Substitutions in a nanobody against a bacterial HTH cro/C1-type domain-containing protein

The target, an HTH cro/C1-type domain-containing protein: MTKSADFLQQILLLGKEQELTQITLAQRAGITPEALSRAKKGGDMRLSTLNALAHVVGLKLSLVPDAPLREKIDSGRLFE

The starting nanobody, numbered sequentially along the chain: QVQLVESGGGLVQAGGSLRLSCAASGSISSLNTTGWYRQAPGKQRELVAVIDRSGGTMYADSVEGRSTISSDNAKNTVYLQLSSLKPEDTAVYYCNARKFDYSDDDGVDDYWGQGTQVTVSS

Co-folded model of the target and the binder:
């Protein structure tokens, strides 16, 4: 299970700051509003879909999807 | 409560590089993301870069390829390395940290630093 939920929340916040409805955000990312709603509640989301959502709000995702968390401790641990 | 203190800003020539630091203290183990925003005079604050607990990163299109966000857990510090700086990068840069409440669609705790000025001269 990825930590894509945190980035989804960041994307949703940025969309709100840009005055996009979540329906419009989903449509521009090529997913249904229902699929977005399921992802907000912890449902699975493909990285390509997450990247499409990021693109709508002007972000580019640089996630390394298969890297083990332990190997990313120096770059992946934010705070303790 | 979380406290964020930025440093590393200053005056730099166009084409130059600068590293901003954000030292965090307090209840920092619960944070979901840390990132940088910037605000130029007369403009809205915009996201620059964000890093999550797993090391995933996102960058604004305006700085993609010219910035790197990273963390140093031993120092509780997040860095933003800026390179190939342009006059339009001139802004106050703010460290931001967020804690998300996933049981509530609008549940977010925001924490902000006081900002550090970056000025890029041509």
């Amino acid at each position: 299970m990825t930590k894509s939920a945190d980035f989804l929340q960041q994307i949703l916040l940025l969309g709100k700051e840009q005055e996009l409805t979540q329906i419009t955000l989903a449509q521009r990312a090529g997913i249904t509003p229902e699929a977005l709603s399921r992802a907000k509640k912890g449902g699975d989301m493909r990285l390509s879909t997450l990247n499409a959502l990021a693109h709508v709000v002007g972000l580019k995702l640089s996630l390394v999807p298969d890297a083990p968390l332990r190997e990313k401790i120096d770059s992946g641990r934010l705070f303790e | 409560q979380v406290q964020l203190v930025e440093s590393g800003g200053g005056l730099v020539q166009a084409g130059g590089s600068l590293r901003l630091s954000c030292a965090a203290s307090g209840s920092i183990s619960s944070l979901n993301t840390t990132g940088w925003y910037r605000q130029a005079p007369g403009k809205q604050r915009e996201l620059v870069a964000v890093i999550d607990r797993s090391g995933g990163t996102m960058y604004a299109d305006s700085v993609e390829g010219r910035s790197t966000i990273s963390s140093d857990n031993a120092k509780n510090t997040v860095y933003l390395q800026l390179s190939s700086l342009k006059p339009e990068d001139t802004a106050v840069y703010y460290c931001n940290a967020r804690k998300f409440d996933y049981s509530d669609d609008d549940g977010v705790d925001d924490y902000w630093g006081q900002g550090t000025q970056v000025t890029v001269s041509s």

All structures and binding effects here are computed estimates, and would need experiments to confirm them.

1. Y102I replaces a CDR3 tyrosine that lies against target Ala5, Asp6 and Gln9, hydrogen bonding to Asp6 and the helix backbone. Predicted affinity is reduced, so the starting design remains the template. The candidate has no reliable placement on the target. Isoleucine lacks both ring and hydroxyl, and this binding arrangement probably depends on their contacts.

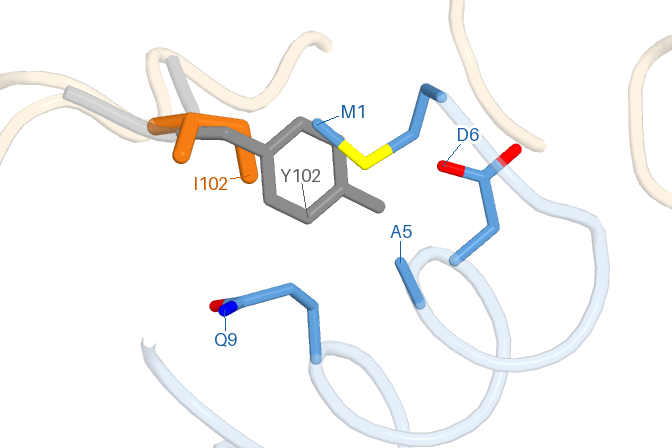
Y102I beside target Ala5, Asp6 and Gln9, with the old side chain gray, the new one orange and target residues blue. These views use one predicted model apiece and draw its polar contacts as dashes; the text counts only contacts that most of the models share.

2. I28R/F100N changes Ile28 in CDR1, which has no consistent contact, and Phe100 in CDR3, which rests on target Asp6, Gln9, Gln10 and Leu13. The mutant should bind far less avidly than the template, and its orientation is uncertain. A small amide is presumably poor cover for that helix face, though the arginine may contribute.

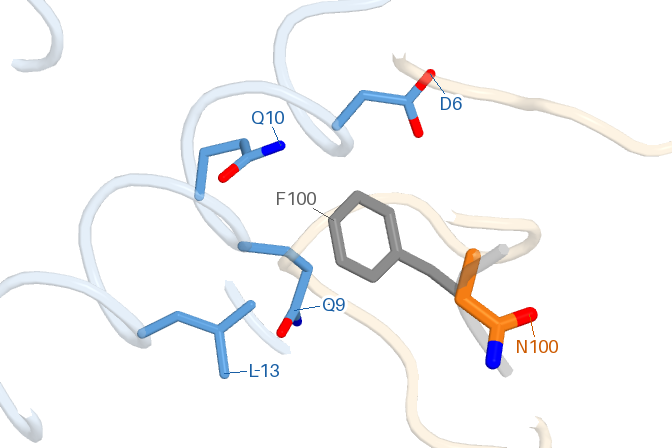
F100N, overlaid on the earlier pose, with target Asp6, Gln9, Gln10 and Leu13.

3. N32T/Y102G alters CDR1 Asn32 and CDR3 Tyr102, both hydrogen bonded to target Asp6. Carrying the pair, the binder is predicted to be impaired, and no convincing complex emerges. Threonine has less reach and glycine no side chain, so Asp6 may be left short of partners.

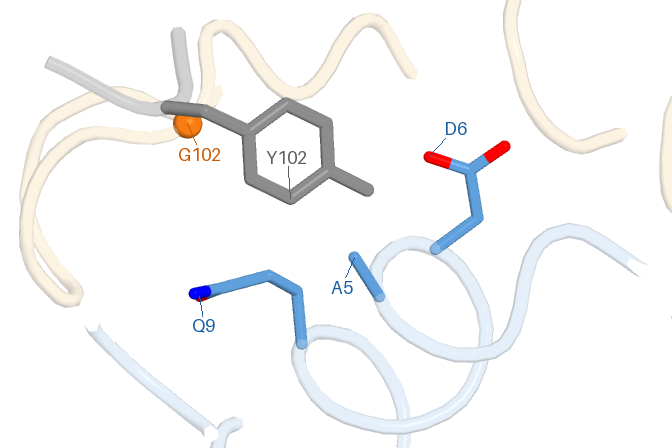
Y102G near target Ala5, Asp6 and Gln9.

4. M58Y/F100H exchanges Phe100 along with CDR2 Met58, which nestles among target Phe7, Gln10, Ile11, Leu59 and Leu61. Computed binding goes down against the template, with the docking left unresolved. A rigid tyrosine may not fit where flexible methionine does, and histidine offers target Leu13 a smaller, more polar ring. Either could be responsible.

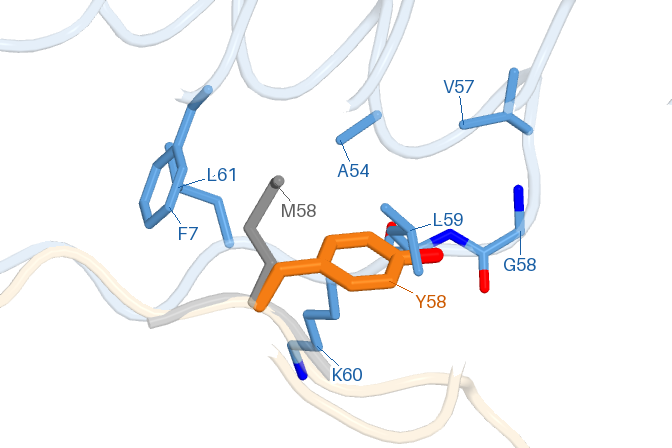
M58Y, overlaid on the earlier pose, among target Phe7, Leu59 and Leu61.

5. D52Y/Y59L makes its changes in CDR2. Asp52 touches target Phe7 and sits near the like charge of Asp6, while Tyr59 lies on target Ser62 and pairs its backbone with Lys60. Predicted affinity is sharply reduced, and the binder cannot be placed reliably. Any relief of repulsion may be outweighed by crowding at 52 or by loss of the ring at 59.

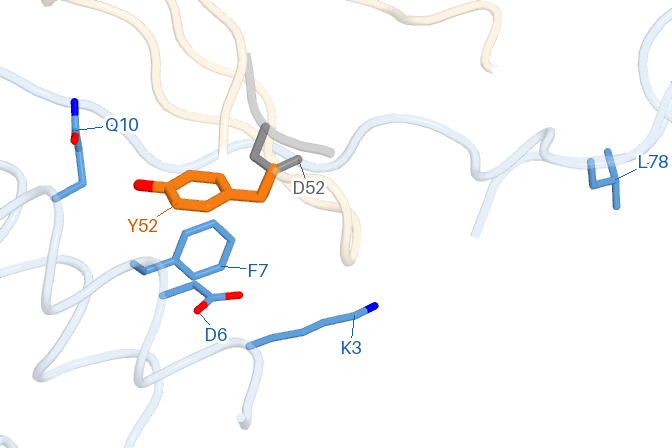
D52Y near target Lys3, Asp6, Phe7 and Gln10.

6. D52E/M58R lengthens the acid near target Asp6 and puts a charge in place of the methionine beside Phe7 and Ile11. This mutant should bind much less avidly than the template. The model settles on no clear arrangement. Burying arginine among hydrophobic residues is probably costly, and glutamate keeps the unfavorable charge.

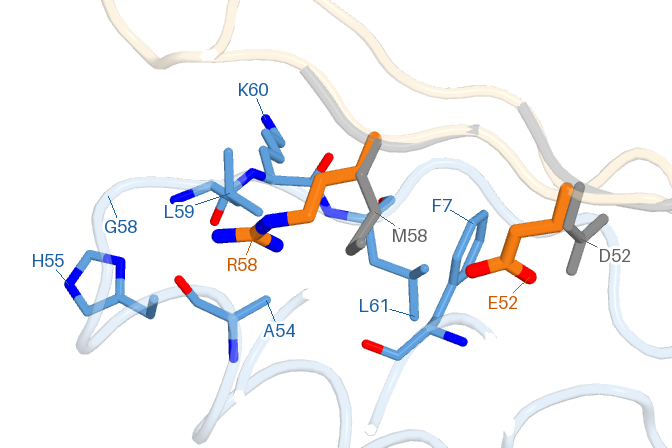
M58R and D52E, overlaid on the earlier pose, with target Phe7, Leu59 and Leu61.

7. G55S/D105N changes CDR2 Gly55, which has no lasting contact, and CDR3 Asp105, which forms a salt bridge with target Lys40. With both, the binder is essentially unchanged in predicted binding, and the template stays. Neither new residue engages the target consistently, suggesting that the salt bridge is worth little.

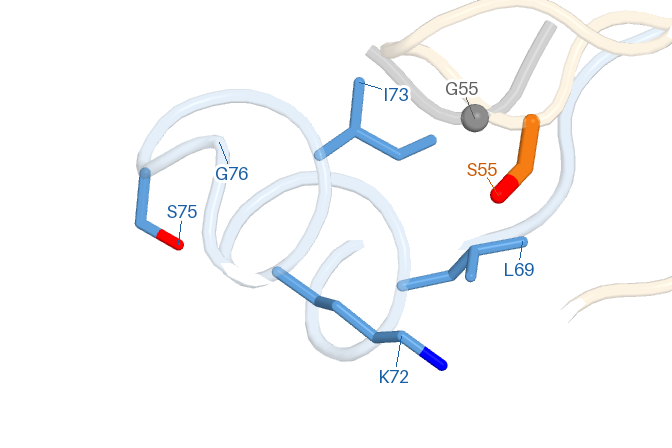
G55S with target Leu69, Lys72 and Ile73.

8. V50Q/Y102L replaces CDR2 Val50, which leans on target Gln10, and Tyr102, the partner of target Asp6. Computed binding falls steeply, and no trustworthy pose remains. Leucine cannot make the tyrosine's hydrogen bonds, and a longer, polar residue at 50 may add to the damage.

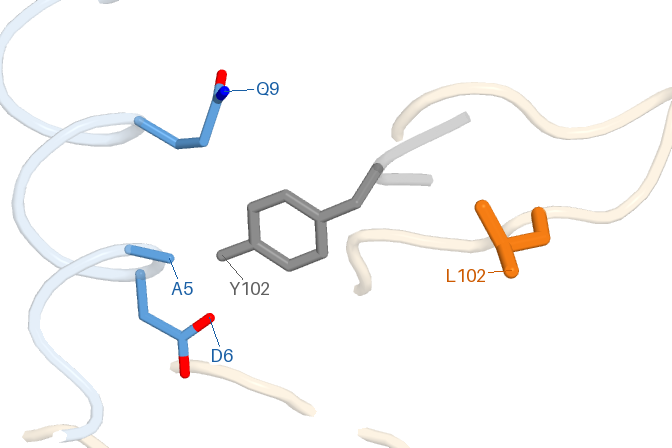
Y102L, overlaid on the earlier pose, beside target Ala5, Asp6 and Gln9.

9. T57F changes a CDR2 residue whose backbone hydrogen bonds to that of target Ser62. Predicted affinity is about the same, and the template is kept. The backbone bond survives and the ring settles on Ser62, while binder Thr34, Arg53 and Asn76 pick up target Leu78 or Phe79. These additions bring no evident benefit, so the main chain may be what counts at 57.

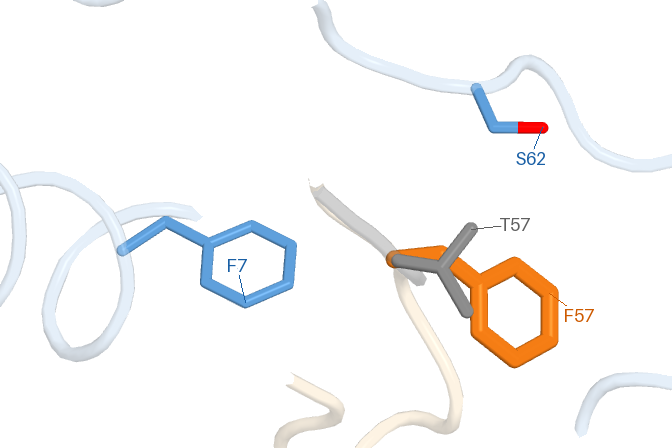
T57F beside target Phe7 and Ser62.

10. S29E/M58V alters CDR1 Ser29, which has no regular partner, and Met58, in its hydrophobic site beside target Phe7. The mutant should bind far less avidly than the template, and its position is poorly defined. Valine is hydrophobic but probably too short to fill the site, although an effect of the added acid cannot be excluded.

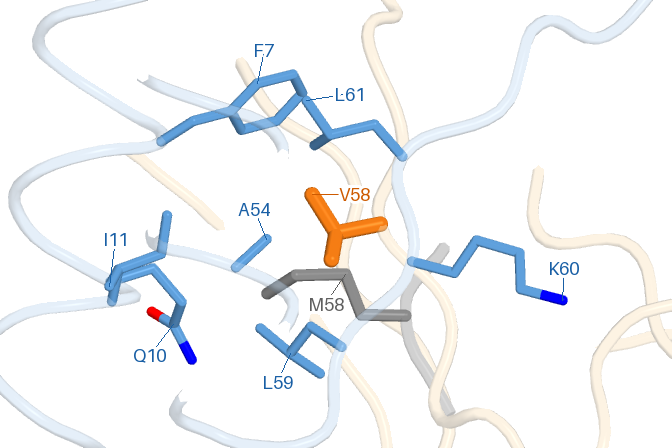
M58V among target Phe7, Gln10, Ile11, Leu59 and Leu61.

11. D52Y/R53L replaces Asp52, next to target Asp6 and Phe7, and its CDR2 neighbor Arg53, which only grazes target Leu78. So changed, the binder is predicted to be severely impaired, with no dependable docking. Both candidates with Tyr52 fare badly, which suggests limited room there, though neither tests it alone.

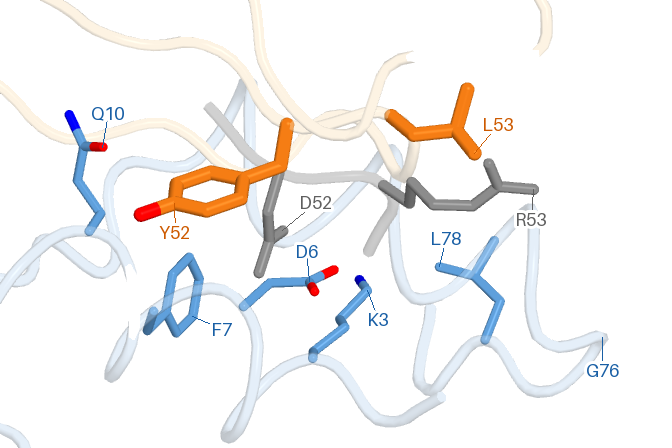
D52Y and R53L near target Asp6, Phe7 and Leu78.

12. D52G/S54N removes the acidic side chain near target Asp6 and Phe7, and changes CDR2 Ser54, which touches target Lys3. Computed binding goes up, and this candidate becomes the template. Gly52 just brushes Phe7, and Asn54 keeps the Lys3 contact. Relieving repulsion without adding bulk is the likeliest explanation, but the asparagine may share the credit.

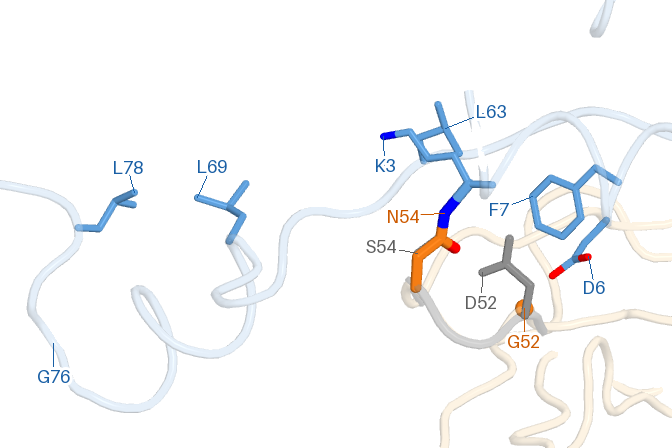
S54N and D52G beside target Lys3, Asp6 and Phe7.

13. T57A trims a threonine that, in this template, bonds to the backbone of target Ser62 through both its main chain and its hydroxyl. Predicted affinity is improved, and Ala57 is carried forward. Only the main-chain bond remains. As with phenylalanine, the hydroxyl appears dispensable, but the contacts do not explain why alanine does better.

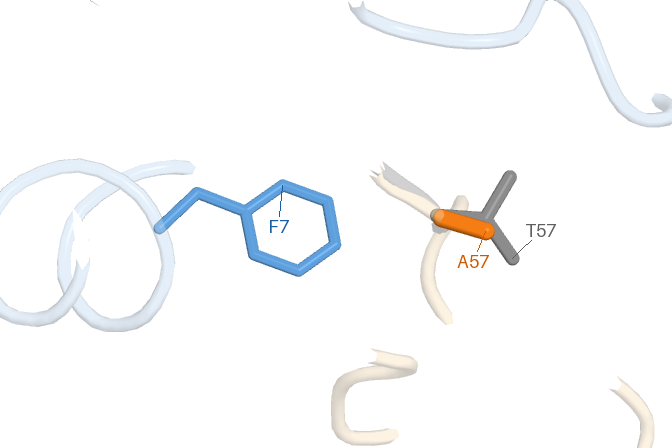
T57A near target Phe7, with the old binder overlaid on the new pose.

14. I28V/T33N/R98K/Y102E spans CDR1 and CDR3. Ile28 has no stable contact, and Thr33 skims target Asp6 and Gln10. Arg98 meets target Gln10, Leu13 and Glu17, while Tyr102 hydrogen bonds to Ala5 and Asp6. The mutant should bind more avidly than the template, and replaces it. The binder shifts on the target: Asn33 rests on Gln10, and Lys98 lies along Leu13 and Leu14, keeping the Glu17 salt bridge. Val28 and Glu102 make no sustained contact. Binder Asn32 moves from Asp6 to Leu13, Asp61 loses its backbone bond to target Gly58, and the backbones of Gly52 and Arg53 now bond to Gln10 and Asp6, respectively. This new grip may be why Tyr102 can now be spared, though no single substitution can be credited.

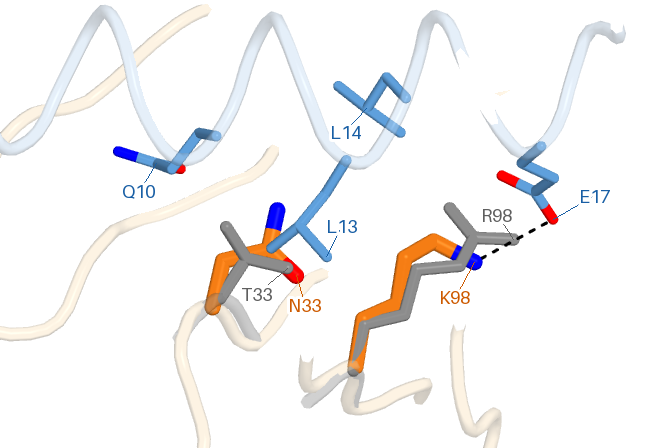
R98K and T33N with target Gln10, Leu13, Leu14 and Glu17, the old binder overlaid on the new pose.

15. G56A/K98R adds a methyl to CDR2 Gly56, whose backbone bonds to target Asp6 and Gln10, and restores arginine in place of the lysine on Leu13, Leu14 and Glu17. The binder comes out heavily impaired in predicted binding. The pose moves again: Ala56 touches Phe7 but loses the glycine's bonds, and Arg98 retains only Leu13. Binder Asn32 returns to Asp6, and Gly52 lets go of Gln10. Arginine reached Glu17 in an earlier template, so I suspect the methyl disturbs the loop, but the two effects are not separated.

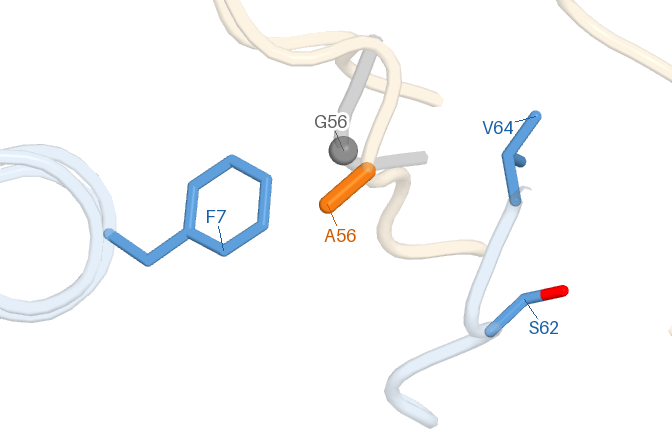
G56A with target Phe7, Ser62 and Val64, the old binder overlaid on the new pose.

16. N32H/G52M/G55N/M58G changes Asn32 on target Leu13, the glycines whose backbones bond to target Gln10 and Asp6, and Met58 in its hydrophobic site. Computed binding drops far below the template's, and the complex is no longer well defined. Emptying the methionine's site could be enough, and new side chains at 52 and 55 may also crowd the loop.

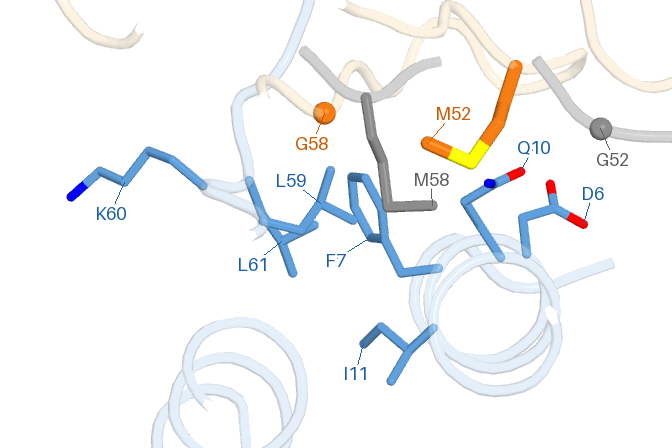
M58G and G52M with target Asp6, Phe7, Gln10, Ile11 and Leu61.

17. N54Y/G56D replaces Asn54 and Gly56, both bonded through their backbones to target Asp6, and Gly56 also to Gln10. Predicted affinity is greatly reduced. Tyr54 lies on target Met1 and Asp6. Asp56 gains a salt bridge with Lys3 and keeps the Gln10 bond, but brings its charge close to Asp6. Binder residues 53 through 56 all lose their backbone bonds to Asp6, which probably costs more than the salt bridge returns.

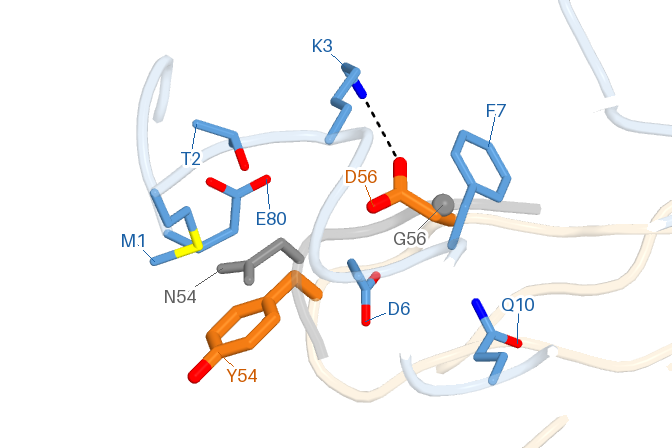
G56D and N54Y beside target Met1, Lys3, Asp6, Phe7 and Gln10.

18. T34S/N54T changes CDR1 Thr34, which has no persistent contact, and Asn54, which lies on target Asp6. This mutant should bind more avidly than the template, and takes its place. Ser34 stays uninvolved, while Thr54 touches Met1, bonds through its backbone to Lys3 and Asp6, and adds a side-chain bond to Asp6. Binder Tyr37 and Val50 gain Glu17 and Leu14, respectively, though Gly55 releases Asp6 and Lys98 leaves Leu14. The threonine hydroxyl is a plausible source of the gain, but an indirect effect of Ser34 is possible.

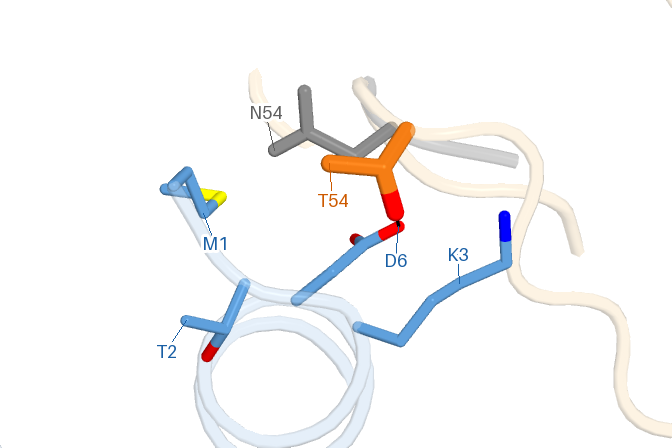
N54T with target Met1, Thr2, Lys3 and Asp6.

19. M58W enlarges the residue lodged among target Phe7, Gln10, Ile11, Leu59, Lys60 and Leu61. Carrying it, the binder is predicted to be severely impaired, and cannot be docked with any certainty. Here position 58 changes alone, and the indole is probably too large and rigid for the site. The template stands.

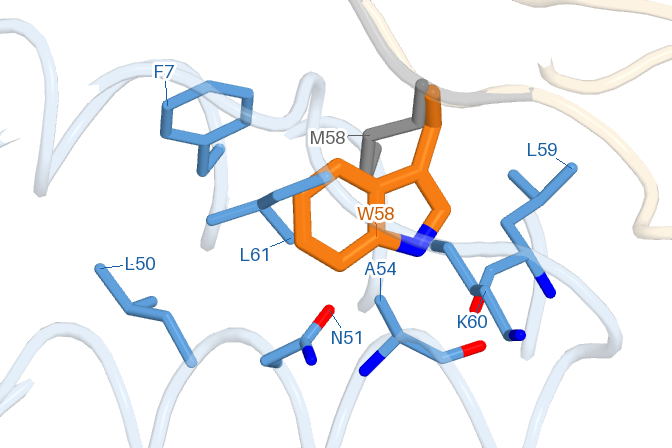
M58W, overlaid on the earlier pose, among target Phe7, Leu50, Ala54, Leu59 and Leu61.

The best design is candidate 18, which carries I28V/T33N/T34S/D52G/S54T/T57A/R98K/Y102E. Its interface is modelled with confidence, and it is predicted to bind far better than the starting nanobody.

Its sequence: QVQLVESGGGLVQAGGSLRLSCAASGSVSSLNNSGWYRQAPGKQRELVAVIGRTGGAMYADSVEGRSTISSDNAKNTVYLQLSSLKPEDTAVYYCNAKKFDESDDDGVDDYWGQGTQVTVSS

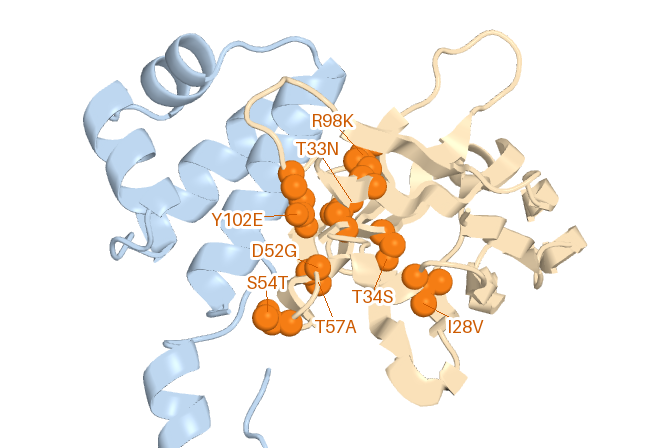
The whole final complex, with the target pale blue, the binder pale orange and side chains that differ from the start as orange spheres.

The predictions favor a binder that grips the target's first helix and pairs its backbone with the strand-like stretch from Lys60 to Ser62. Between them, target Phe7, Ile11, Leu59 and Leu61 appear to want a slender, flexible hydrophobic side chain. Binder Met58 supplies it, and every candidate that replaces it scores as a weaker binder, although only tryptophan is tested alone. Alanine at 57 and tyrosine at 59 provide the backbone pairing, with binder Asp61 and Glu64 forming salt bridges to target Lys60.

At target Asp6 and Gln10, the models favor a compact CDR2 that offers its backbone for hydrogen bonds: glycine at 52 and 56, and a small hydrogen-bonding threonine at 54. Binder Asn32 and Asn33 add polar contacts with Gln9 and Gln10. Farther along the helix, target Leu13 and Leu14 take hydrophobic cover from binder Phe100, Val108, Leu47 and Val50, while Glu17 pairs with Lys98 and Tyr37.

The predictions argue against acids close to target Asp6, bulk at binder positions 52 and 56, and polar replacements for Phe100, though this evidence comes from combined substitutions. They also argue against giving up Tyr102 unless, as seems to happen in the shifted pose, the CDR2 backbone takes over its hold on Asp6.